The target is the bacterial enzyme 3-deoxy-D-manno-octulosonate 8-phosphate phosphatase, KdsC.

Target sequence: MYNGLTERARAIRMVITDCDGVLTDNGVYYGAEGEILKRFSIRDGMGVERLRTLAGIATGIVTGEQSPSIRRRAEKLGIEECHLGISDKAAVLQSIACRRTLPLAAIAYIGDDINDLGAMSLAGLCACPTDALPEVKNRADFICTQAGGHGAFREFAELILAAHIKS

Starting nanobody, with residues numbered sequentially along the chain: QVQLVESGGGLVQAGGSLRLSCAASGITVSDFNMAWYRQDPGKQRALVARINAQGYIRYDDSVKGRFTISRDNAKNTVHLQMNSLKPEDTAVYYCNAPDFPKLEDYWGQGTQVTVSS

Predicted complex (target, then binder):
């Protein structure tokens, strides 16, 4: 009986991600009326599509932000679980698991900041970008070599995908 | 071929210390997330401590402040210094290295640690 990291990757059936600092580089563009834009990586978008089409693995977003650009990006990528304005990410992770009849062991999580630690400790496998906070790196099962907004999500997605399509 | 060989287990009285060693061949320990797991009879292996390739360290809450994980890159070895041992620490201890590119978890054969009261 094994509970090593590669066996945990094989058990993943859904991937939940933070937005800022994972799908973005933590940059926002502000004007006089507030936030205007966020930048997303095309490589990460392909990670979402490949997980879905090659392994049947859905992606969800859980973020404290309410930015409309996040919802538009989720729509573009076909992401159904898009949870904005969340103060308790661990509670939302549990809610998603319950609604989808998934054990928490089947959920992967990638985050970059202190408010991700609760969700990371519940998930069956957790990761962070290379530029995540030290406390987050201490908790992560896998530290990406790529930075947030620059392929970190894609790197984690490809690790999970490889565990599902290689035998 | 990758091999992980644990040593340093044994019988010790509560409050005592042991130092476990994991000698690796076929991999370089500084490139891997090296970990110690322990297994009680009839249970799954549980993480005790991990030092990743980047040098970040994680401990299970039950061993924080008592156990210290380290690696010796020159000897290609990972250590677990176990102080203030309790009977609850009695288990088989396993060295582990996940190889994500090859999708394999490497495991040692395990070393028994027994803490008598």
């Amino acid at each position: 009986m094994y509970n090593g990291l590669t066996e945990r990757a094989r058990a993943i059936r859904m991937v939940i991600t933070d937005c800022d600092g994972v799908l973005t580089d933590n940059g926002v563009y502000y004007g006089a009326e507030g936030e205007i834009l966020k930048r997303f990586s095309i490589r990460d978008g392909m990670g979402v599509e490949r997980l879905r089409t090659l392994a049947g693995i859905a992606t969800g977003i859980v973020t404290g932000e309410q930015s409309p650009s996040i919802r538009r990006r989720a729509e573009k990528l076909g992401i159904e679980e898009c949870h904005l304005g969340i103060s308790d990410k661990a509670a939302v992770l549990q809610s998603i698991a319950c609604r989808r009849t998934l054990p928490l062991a089947a959920i992967a999580y990638i985050g970059d900041d202190i408010n991700d630690l609760g969700a990371m400790s519940l998930a069956g496998l957790c990761a962070c970008p290379t530029d995540a906070l030290p406390e987050v790196k201490n908790r992560a099962d896998f530290i990406c070599t790529q930075a947030g907004g620059h392929g970190a999500f894609r790197e984690f997605a490809e690790l999970i995908l490889a565990a599902h399509i290689k035998s | 071929q990758v091999q992980l060989v644990e040593s340093g287990g044994g019988l010790v009285q509560a409050g005592g210390s042991l130092r476990l060693s994991c000698a690796a061949s076929g991999i370089t320990v500084s490139d891997f997330n090296m970990a110690w797991y322990r297994q009680d009879p009839g249970k799954q292996r549980a993480l005790v401590a991990r030092i990743n390739a980047q040098g970040y360290i994680r401990y299970d809450d039950s061993v924080k402040g008592r156990f210290t994980i380290s690696r010796d890159n020159a000897k290609n070895t990972v250590h677990l210094q176990m102080n203030s041992l309790k009977p609850e620490d009695t288990a088989v201890y396993y060295c582990n290295a996940p190889d994500f590119p090859k999708l394999e978890d490497y495991w040692g054969q395990g070393t028994q640690v027994t803490v008598s009261s």

Every effect described here rests on a structure prediction model's score for the interface, so structures and outcomes alike are computed, not measured.

Step 1 makes two swaps in the nanobody, Arg58 to Glu and Pro98 to Leu. The predicted change in binding is a large decrease, so the starting sequence remains the working design. Arg58 sits in CDR2, where its side chain hydrogen-bonds to the backbone of the target's Arg139, lies along that residue, and forms a salt bridge with the target's Asp141. Pro98, in CDR3, rests against the target's Leu5. The model can't place the double variant with confidence, so there are no new contacts to read. A likely factor is charge: Glu58 can't form the salt bridge with Asp141, since both are negative. The pair was tried together, so Pro98 to Leu may share the blame.

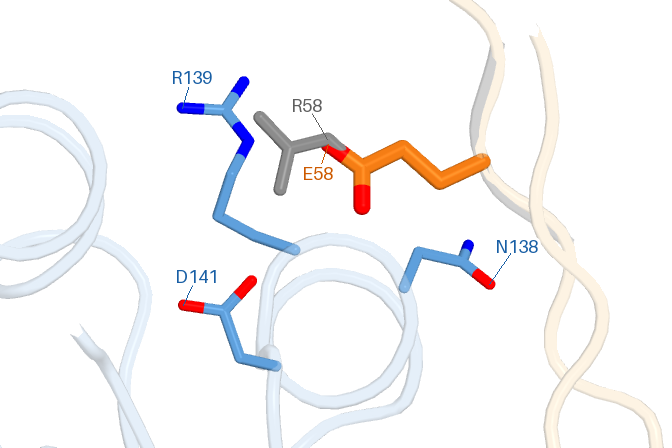
Arg58 to Glu, with the old side chain in gray, the new one in orange and the target's Asn138, Arg139 and Asp141 in blue, the variant being laid onto the earlier design's pose. In every panel, a dashed line is a polar contact in that particular model; some don't hold up in repeat predictions, and the text doesn't count them.

Step 2 is a single swap, Asp105 to Glu. As a result, predicted affinity toward the target is lost, by a plain margin, and Asp105 stays. This CDR3 residue is a busy one: its side chain hydrogen-bonds to the backbone of the target's Leu5, Thr6 and Glu7 and to the side chain of Thr6, while packing against Gly4 and Thr6. Glutamate keeps the negative charge and most of those bonds, but loses the one to Glu7 and the packing on Thr6. The extra length of the side chain probably fits this tight network less well.

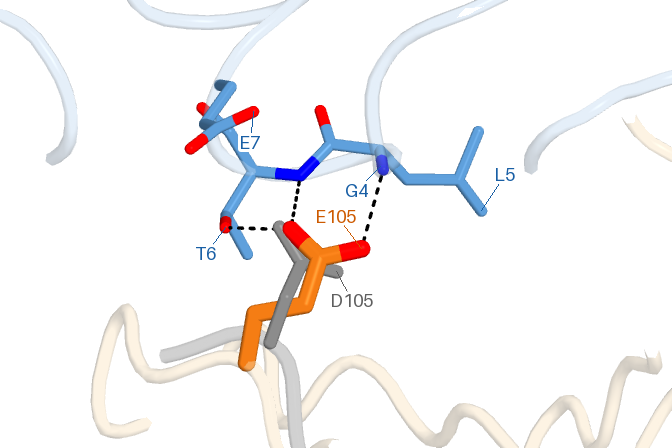
Asp105 to Glu beside the target's Gly4, Leu5, Thr6 and Glu7.

Step 3 pairs Asp99 to Leu with Phe100 to Trp, neighbors in CDR3. We'd expect this variant to bind more weakly than the working design, which therefore carries on unchanged. Asp99 makes only slight contact with the target's Thr6, and Leu99 makes none that lasts. Phe100 is buried against Leu5, Thr6, Phe142 and Leu159. Trp100 keeps all four, reaches Ala9 and Leu125 as well, and adds a hydrogen bond to Thr6. Yet nearby Asp105 loses its packing on Gly4 and its bond to the Glu7 backbone, and Leu103 gives up a backbone hydrogen bond to Arg10. Perhaps the bulkier ring gains its contacts at its neighbors' expense, though the Asp99 swap could also contribute.

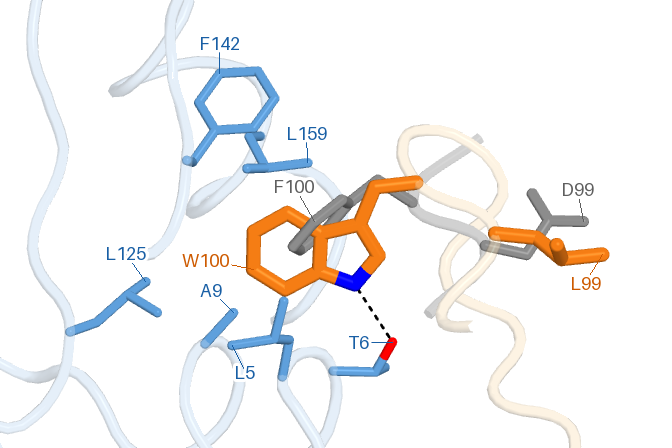
Asp99 to Leu and Phe100 to Trp, with the target's Leu5, Thr6, Ala9, Leu125, Phe142 and Leu159.

Step 4 turns to Pro101, also in CDR3, and swaps it to Tyr. If this goes ahead, the prediction is that the working design will simply be matched as a binder, so the swap isn't adopted. Pro101 has only a glancing contact with the target's Lys166, and so does Tyr101. A large aromatic side chain can add much when it has a surface to cover; here it seems to find none, which would fit the flat result.

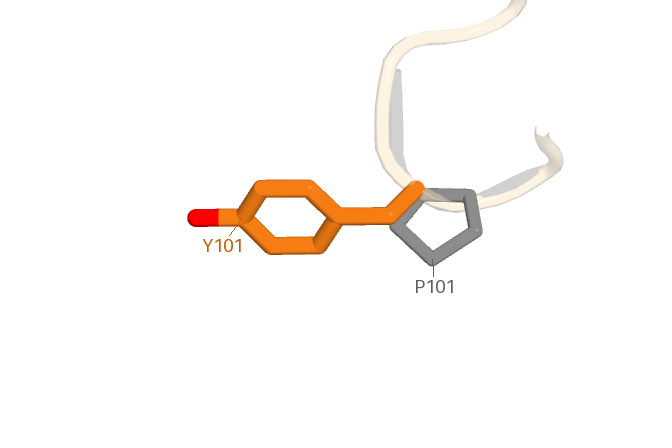
Pro101 to Tyr, at a spot where no target residue is close enough to be drawn.

Step 5 returns to the same position with Pro101 to Ala. The sequence carrying this swap is predicted to bind the target more tightly, a plain improvement, and Ala101 joins the working design. The contacts don't explain why. Ala101 loses even the glancing touch on Lys166, and across the interface Arg58 no longer hydrogen-bonds to the Arg139 backbone. One possibility is that the benefit lies within the loop itself, since alanine lacks proline's rigid ring, but nothing in the contacts confirms it.

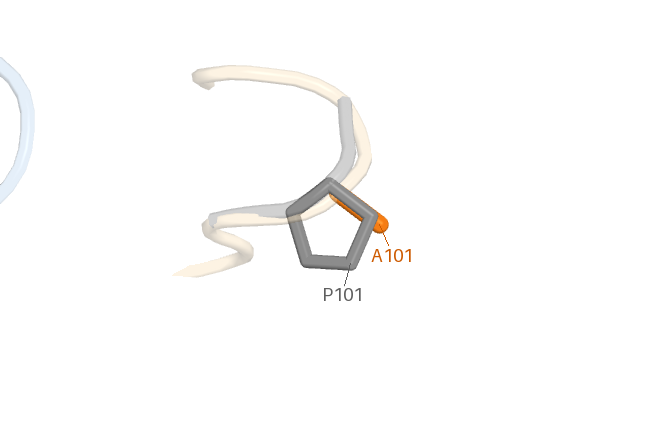
Pro101 to Ala, again with no target residue near enough to be drawn.

Step 6 combines Tyr56 to Val in CDR2 with Asp105 to Asn in CDR3. With both in place, the predicted affinity of the binder falls a long way, and neither is kept. Tyr56 spreads over the target's Pro134, Lys137, Asn138 and Ile143, while Asp105 holds its network around Leu5, Thr6 and Glu7. The variant has no reliably modelled pose, so its contacts are unknown. Valine is much smaller than tyrosine and has no ring, and asparagine lacks aspartate's charge; either loss could matter, and this step can't separate them.

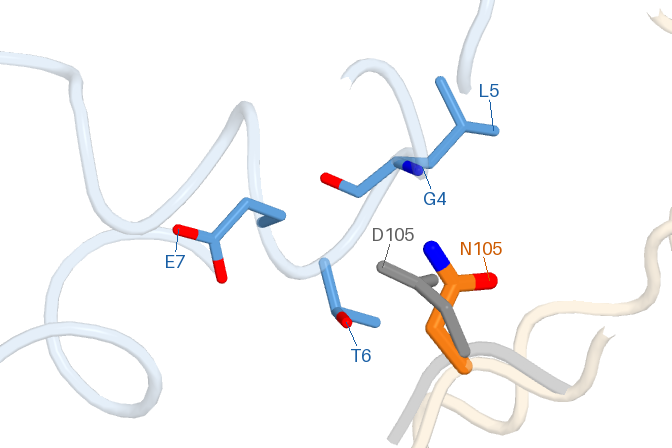
Asp105 to Asn near the target's Gly4, Leu5, Thr6 and Glu7, with the variant laid onto the earlier design's pose.

Step 7 brings Arg50 to Trp in CDR2 and Asp99 to Ser in CDR3. The predicted change in binding is a large decrease, and the working design stands. The Arg50 side chain hydrogen-bonds to the backbone of the target's Asn138 and Ala140. Trp50 only grazes Asn138, Ala140 and Asp141, and makes neither bond. Position 99 looks much the same before and after, with a slight touch on Thr6. Arg58 regains its hydrogen bond to the Arg139 backbone, but that evidently isn't enough. The likeliest reason is that tryptophan, bulky and mostly nonpolar, is a poor substitute for arginine against exposed backbone polar groups.

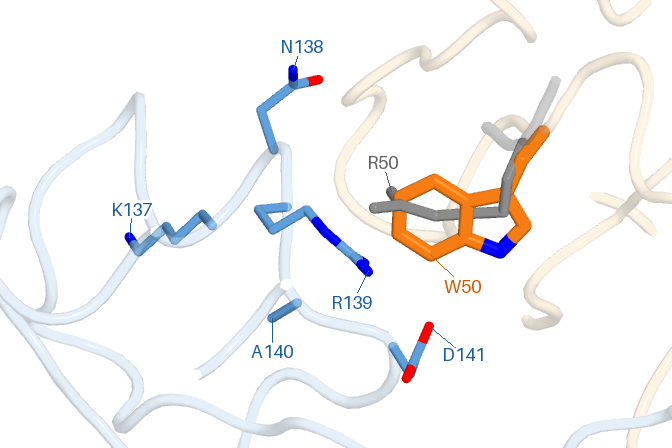
Arg50 to Trp beside the target's Lys137, Asn138, Arg139, Ala140 and Asp141.

Step 8 changes Asn33 to Tyr in CDR1 and Ile57 to Phe in CDR2. As a result, predicted affinity toward the target is gained, plainly, and both swaps enter the working design. Asn33 had hydrogen-bonded through its side chain to the Asp141 backbone. Tyr33 instead packs on the target's Phe142 and bonds to the backbone of Ile143. Phe57 keeps the backbone hydrogen bond to Asn138 that Ile57 made. Arg50 also rearranges: it drops its bonds to the Asn138 and Ala140 backbone, packs on Leu5, and forms a salt bridge with Asp141, though it now sits near the like-charged Arg8. Tyr33's aromatic contact with Phe142 may help, but the gain belongs to the pair.

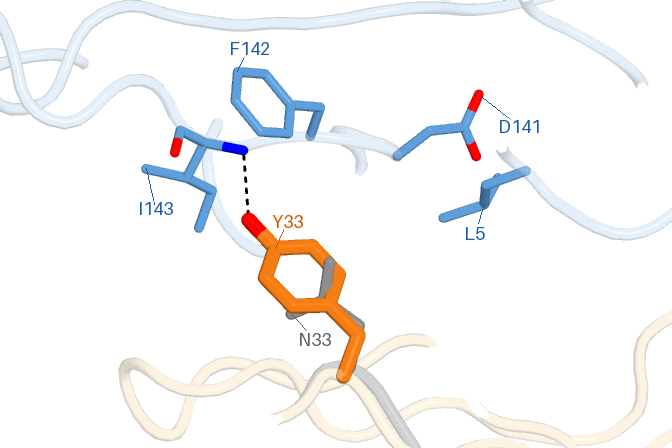
Asn33 to Tyr, with the target's Leu5, Asp141, Phe142 and Ile143.

Step 9 puts glutamine at two positions, Tyr56 to Gln and Leu103 to Gln. We'd expect this variant to be a weaker binder than the working design, so both originals stay. Gln56 keeps only Ile143 of Tyr56's four packing partners. In CDR3, Leu103 packs on the target's Ala162, Ala163 and Lys166; Gln103 loses Lys166 but gains a side-chain hydrogen bond to the Ala163 backbone. Elsewhere, Asp61 picks up a salt bridge with Arg139, and Phe57 loses its backbone bond to Asn138. The new polar contacts don't appear to make up for the lost packing, which fits glutamine being a less greasy side chain than either residue it replaces.

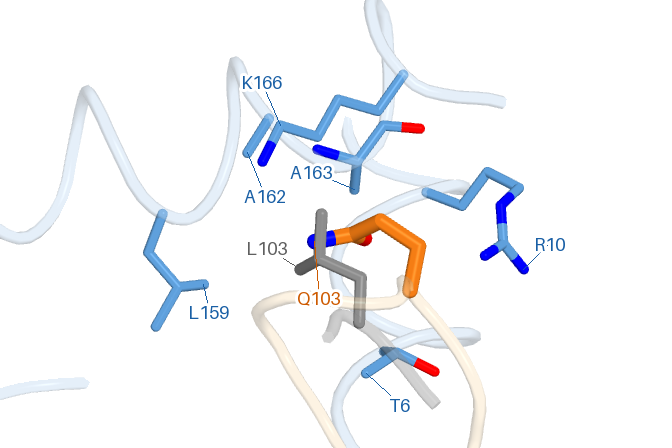
Leu103 to Gln near the target's Thr6, Arg10, Leu159, Ala162, Ala163 and Lys166.

Step 10 stays in CDR2 with Asn52 to Gly and Phe57 to Asn. If these go ahead, the working design is predicted to remain the better binder, by a plain margin, so they are dropped. Asn52 had lightly touched the target's Lys137 and Ile143; Gly52, with no side chain, has no steady contact. Asn57 merely brushes Asn138, without the backbone hydrogen bond Phe57 made. Some contacts appear in exchange: Tyr33 on Leu5, Ala53 on Ile143, and a hydrogen bond from Gln54 to Thr130. Glycine's flexibility may loosen the loop, but the two swaps can't be told apart.

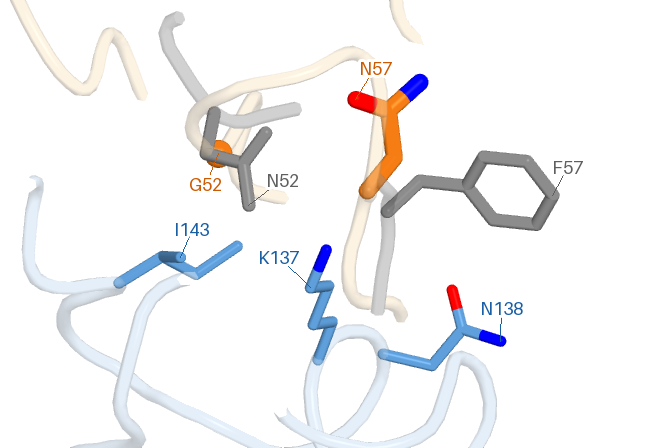
Asn52 to Gly and Phe57 to Asn, with the target's Lys137, Asn138 and Ile143.

Step 11 joins Leu103 to Phe with Asp105 to Ala, both in CDR3. This sequence is predicted to bind the target much more loosely, and the working design is unchanged. Leu103 nestles against Ala162, Ala163 and Lys166, and Asp105 holds its hydrogen bonds to the Leu5, Thr6 and Glu7 stretch. No trustworthy pose emerges for the variant. What is certain is that alanine's side chain can't make Asp105's hydrogen bonds, which probably accounts for part of the drop. Whether the larger Phe103 also hurts remains open.

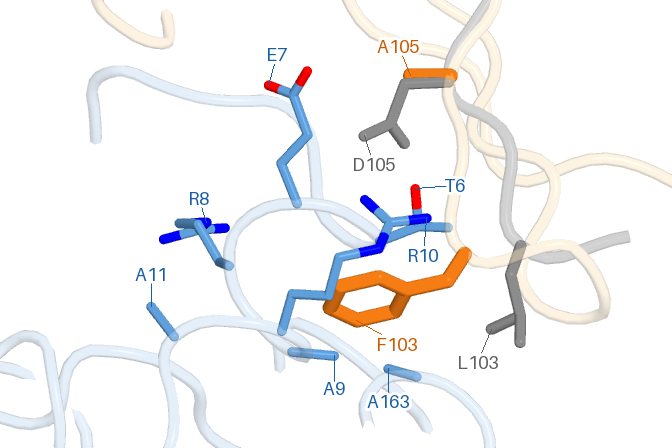
Leu103 to Phe and Asp105 to Ala, laid onto the earlier design's pose, with the target's Thr6, Glu7, Arg8, Ala9, Arg10, Ala11 and Ala163.

Step 12 tries Tyr33 to Trp in CDR1 and Phe100 to Ile in CDR3. With these swaps, the predicted affinity of the binder falls sharply, and neither is carried forward. Trp33 packs on the target's Leu5 and Asp141, giving up Tyr33's contact with Phe142 and its bond to the Ile143 backbone. Ile100 still packs on Leu5, Phe142 and Leu159 but loses Thr6. Arg50 swings back to the backbone of Asn138 and Ala140, losing its salt bridge with Asp141. The smaller, non-aromatic Ile100 probably fills its greasy pocket less well, though Trp33 may be just as responsible.

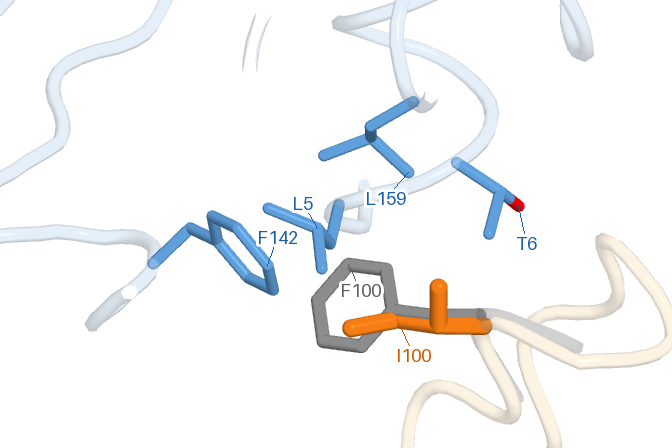
Phe100 to Ile among the target's Leu5, Thr6, Phe142 and Leu159.

Step 13 swaps Tyr33 back to Asn and changes Asn52 to Thr. The predicted change in binding is a plain increase, so Asn33 and Thr52 enter the working design, alongside Phe57 and Ala101. Asn33 now only skims the target's Asp141, and Tyr33's contacts with Phe142 and Ile143 are gone. In return, Thr52 packs on Ile143, and Arg50 again hydrogen-bonds to the backbone of Asn138 and Ala140, away from Arg8. Thr52's methyl group suits a greasy neighbor like Ile143, which may be part of the gain, but the step doesn't show how much each swap contributes.

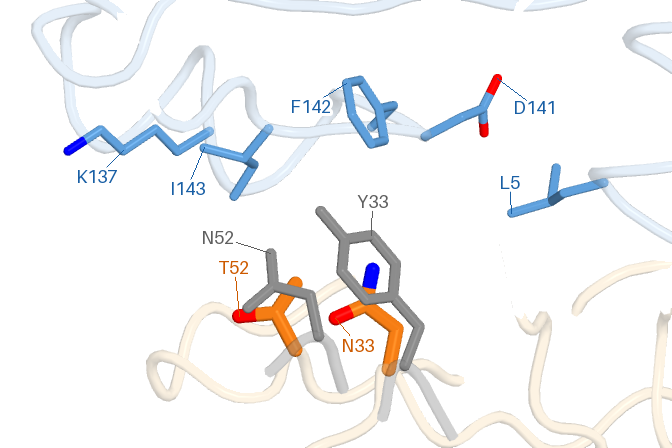
Tyr33 to Asn and Asn52 to Thr, with the target's Leu5, Lys137, Asp141, Phe142 and Ile143.

Step 14 combines Phe100 to Leu with Asp105 to Glu. As a result, predicted affinity toward the target is lost by a large margin, and the working design holds. Leu100 keeps Leu5, Phe142 and Leu159 but, like isoleucine before it, loses Thr6. Glu105 still packs on Gly4 and Thr6 and bonds to the backbone of Leu5 and Thr6, but not to Glu7 or the Thr6 side chain. Tyr37 gains contacts with the target's Asn3. Losing the aromatic ring at 100 while lengthening the side chain at 105 plausibly weakens two neighboring anchor points at once.

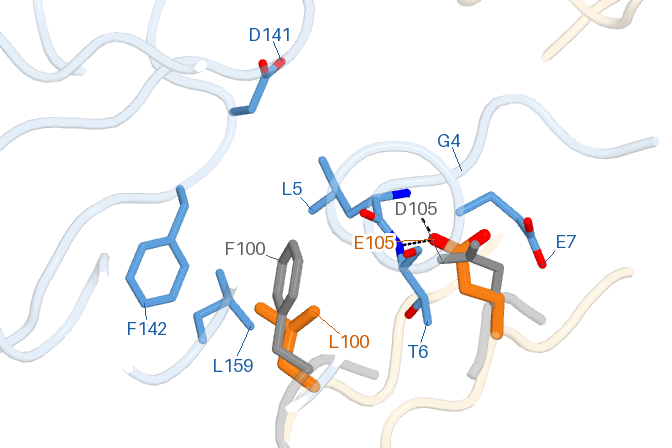
Phe100 to Leu and Asp105 to Glu, with the target's Gly4, Leu5, Thr6, Glu7, Asp141, Phe142 and Leu159.

Step 15 pairs Ala53 to Pro in CDR2 with the same Asp105 to Glu. We'd expect the variant to bind more weakly than the working design, by a plain margin, so it is set aside. Neither Ala53 nor Pro53 has a steady contact with the target. At 105, glutamate again loses the bond to the Glu7 backbone and the packing on Thr6, just as it did when tried alone. That makes the longer acid a likely contributor, while any effect of Pro53 doesn't show in the contacts.

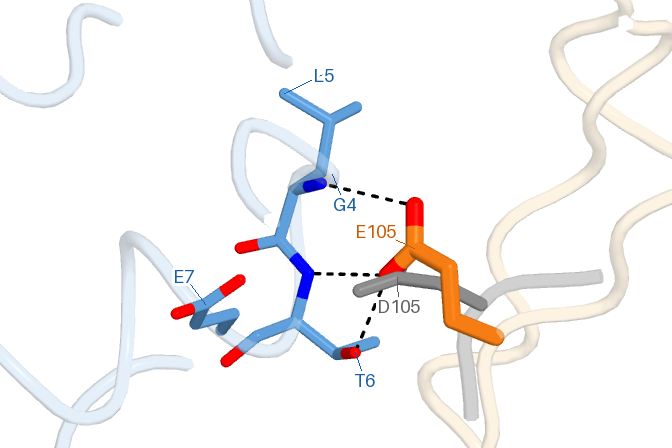
Asp105 to Glu, with the target's Gly4, Leu5, Thr6 and Glu7.

Step 16 makes adjacent swaps in CDR3, Glu104 to Leu and Asp105 to Glu. If they go ahead, the working design is predicted to be by far the better binder, and it stays as it is. Position 104 barely meets Thr6, whether as glutamate or leucine. Glu105 packs on Gly4, Leu5 and Thr6 and keeps most of its hydrogen bonds, but the one to the Glu7 backbone is missing once more. That loss may explain some of the decline; the contacts don't account for its size.

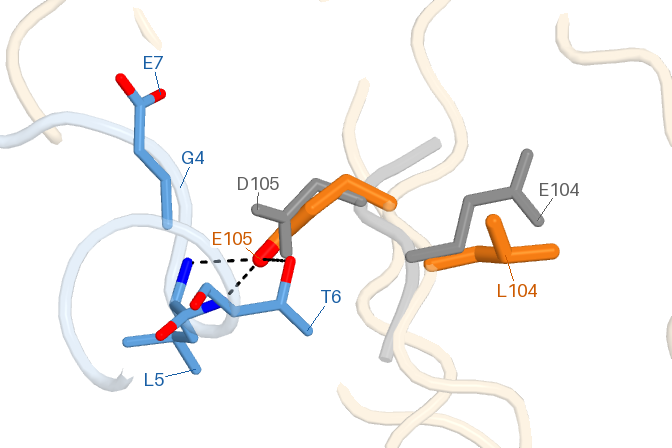
Glu104 to Leu and Asp105 to Glu, near the target's Gly4, Leu5, Thr6 and Glu7.

Step 17 brings two CDR2 swaps, Gln54 to Met and Arg58 to Gln. The sequence containing them is predicted to bind the target much more loosely, and neither is adopted. Met54 does pack on Ile143, where Gln54 had only a light touch. Gln58, however, loses the salt bridge with Asp141 and its hold on Arg139. It bonds instead to the backbone of Asn138 and Ala140, the groups Arg50 had been using, and Arg50 loses those bonds as the whole pose shifts. Tyr56 also comes away from Pro134. Uncharged glutamine can't replace arginine's salt bridge, which is the likeliest weakness here.

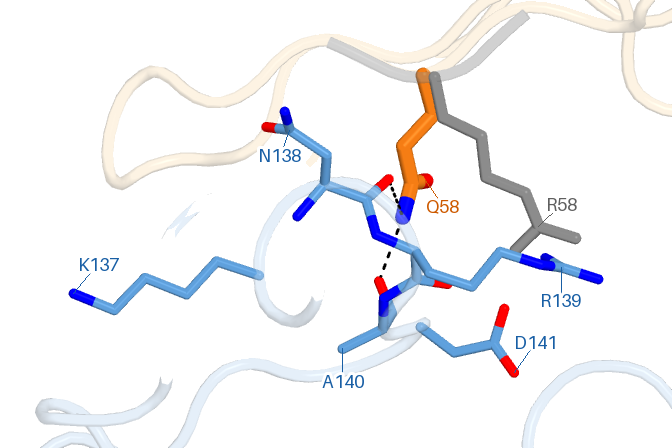
Arg58 to Gln, with the target's Lys137, Asn138, Arg139, Ala140 and Asp141.

The overall best is the working design from step 13. It differs from the start by Asn52 to Thr, Ile57 to Phe and Pro101 to Ala, and is predicted to bind far better.

Best sequence: QVQLVESGGGLVQAGGSLRLSCAASGITVSDFNMAWYRQDPGKQRALVARITAQGYFRYDDSVKGRFTISRDNAKNTVHLQMNSLKPEDTAVYYCNAPDFAKLEDYWGQGTQVTVSS

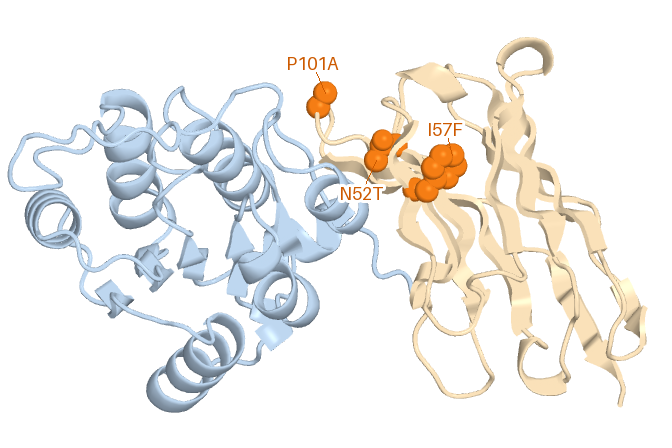
The whole complex, target in pale blue and binder in pale orange, with the side chains that differ from the start shown as orange spheres.

What does this target want from a binder? In CDR3, the predictions favor aspartate at 105, short and negatively charged, bonding to the Leu5 to Glu7 stretch. Glutamate is predicted to be worse even on its own, and asparagine and alanine appear only in pairs that fall far behind. They also favor phenylalanine at 100, against Leu5, Thr6, Phe142 and Leu159: tryptophan, isoleucine and leucine all sit in losing pairs. Leucine at 103 suits the Ala162, Ala163 and Lys166 patch, though its replacements were never tested alone.

In CDR2, the predictions favor arginine at 58, whose positive charge meets Asp141, and arginine at 50, bonding to the backbone of Asn138 and Ala140. Tyrosine at 56 offers a broad aromatic surface to Pro134, Lys137, Asn138 and Ile143. Threonine at 52 and phenylalanine at 57 both arrive in improving pairs, so their separate worth is uncertain. So is the best choice at 33, where tyrosine and asparagine each take part in a gain.

At 101, small alanine is favored over proline, for reasons the contacts don't reveal. What to avoid, on these predictions, is removing the charge at 58, lengthening the acid at 105, or trading the well-packed side chains at 56 and 100 for smaller or more polar ones. New contacts alone are no guarantee: several weaker variants gain some while disturbing the anchors nearby.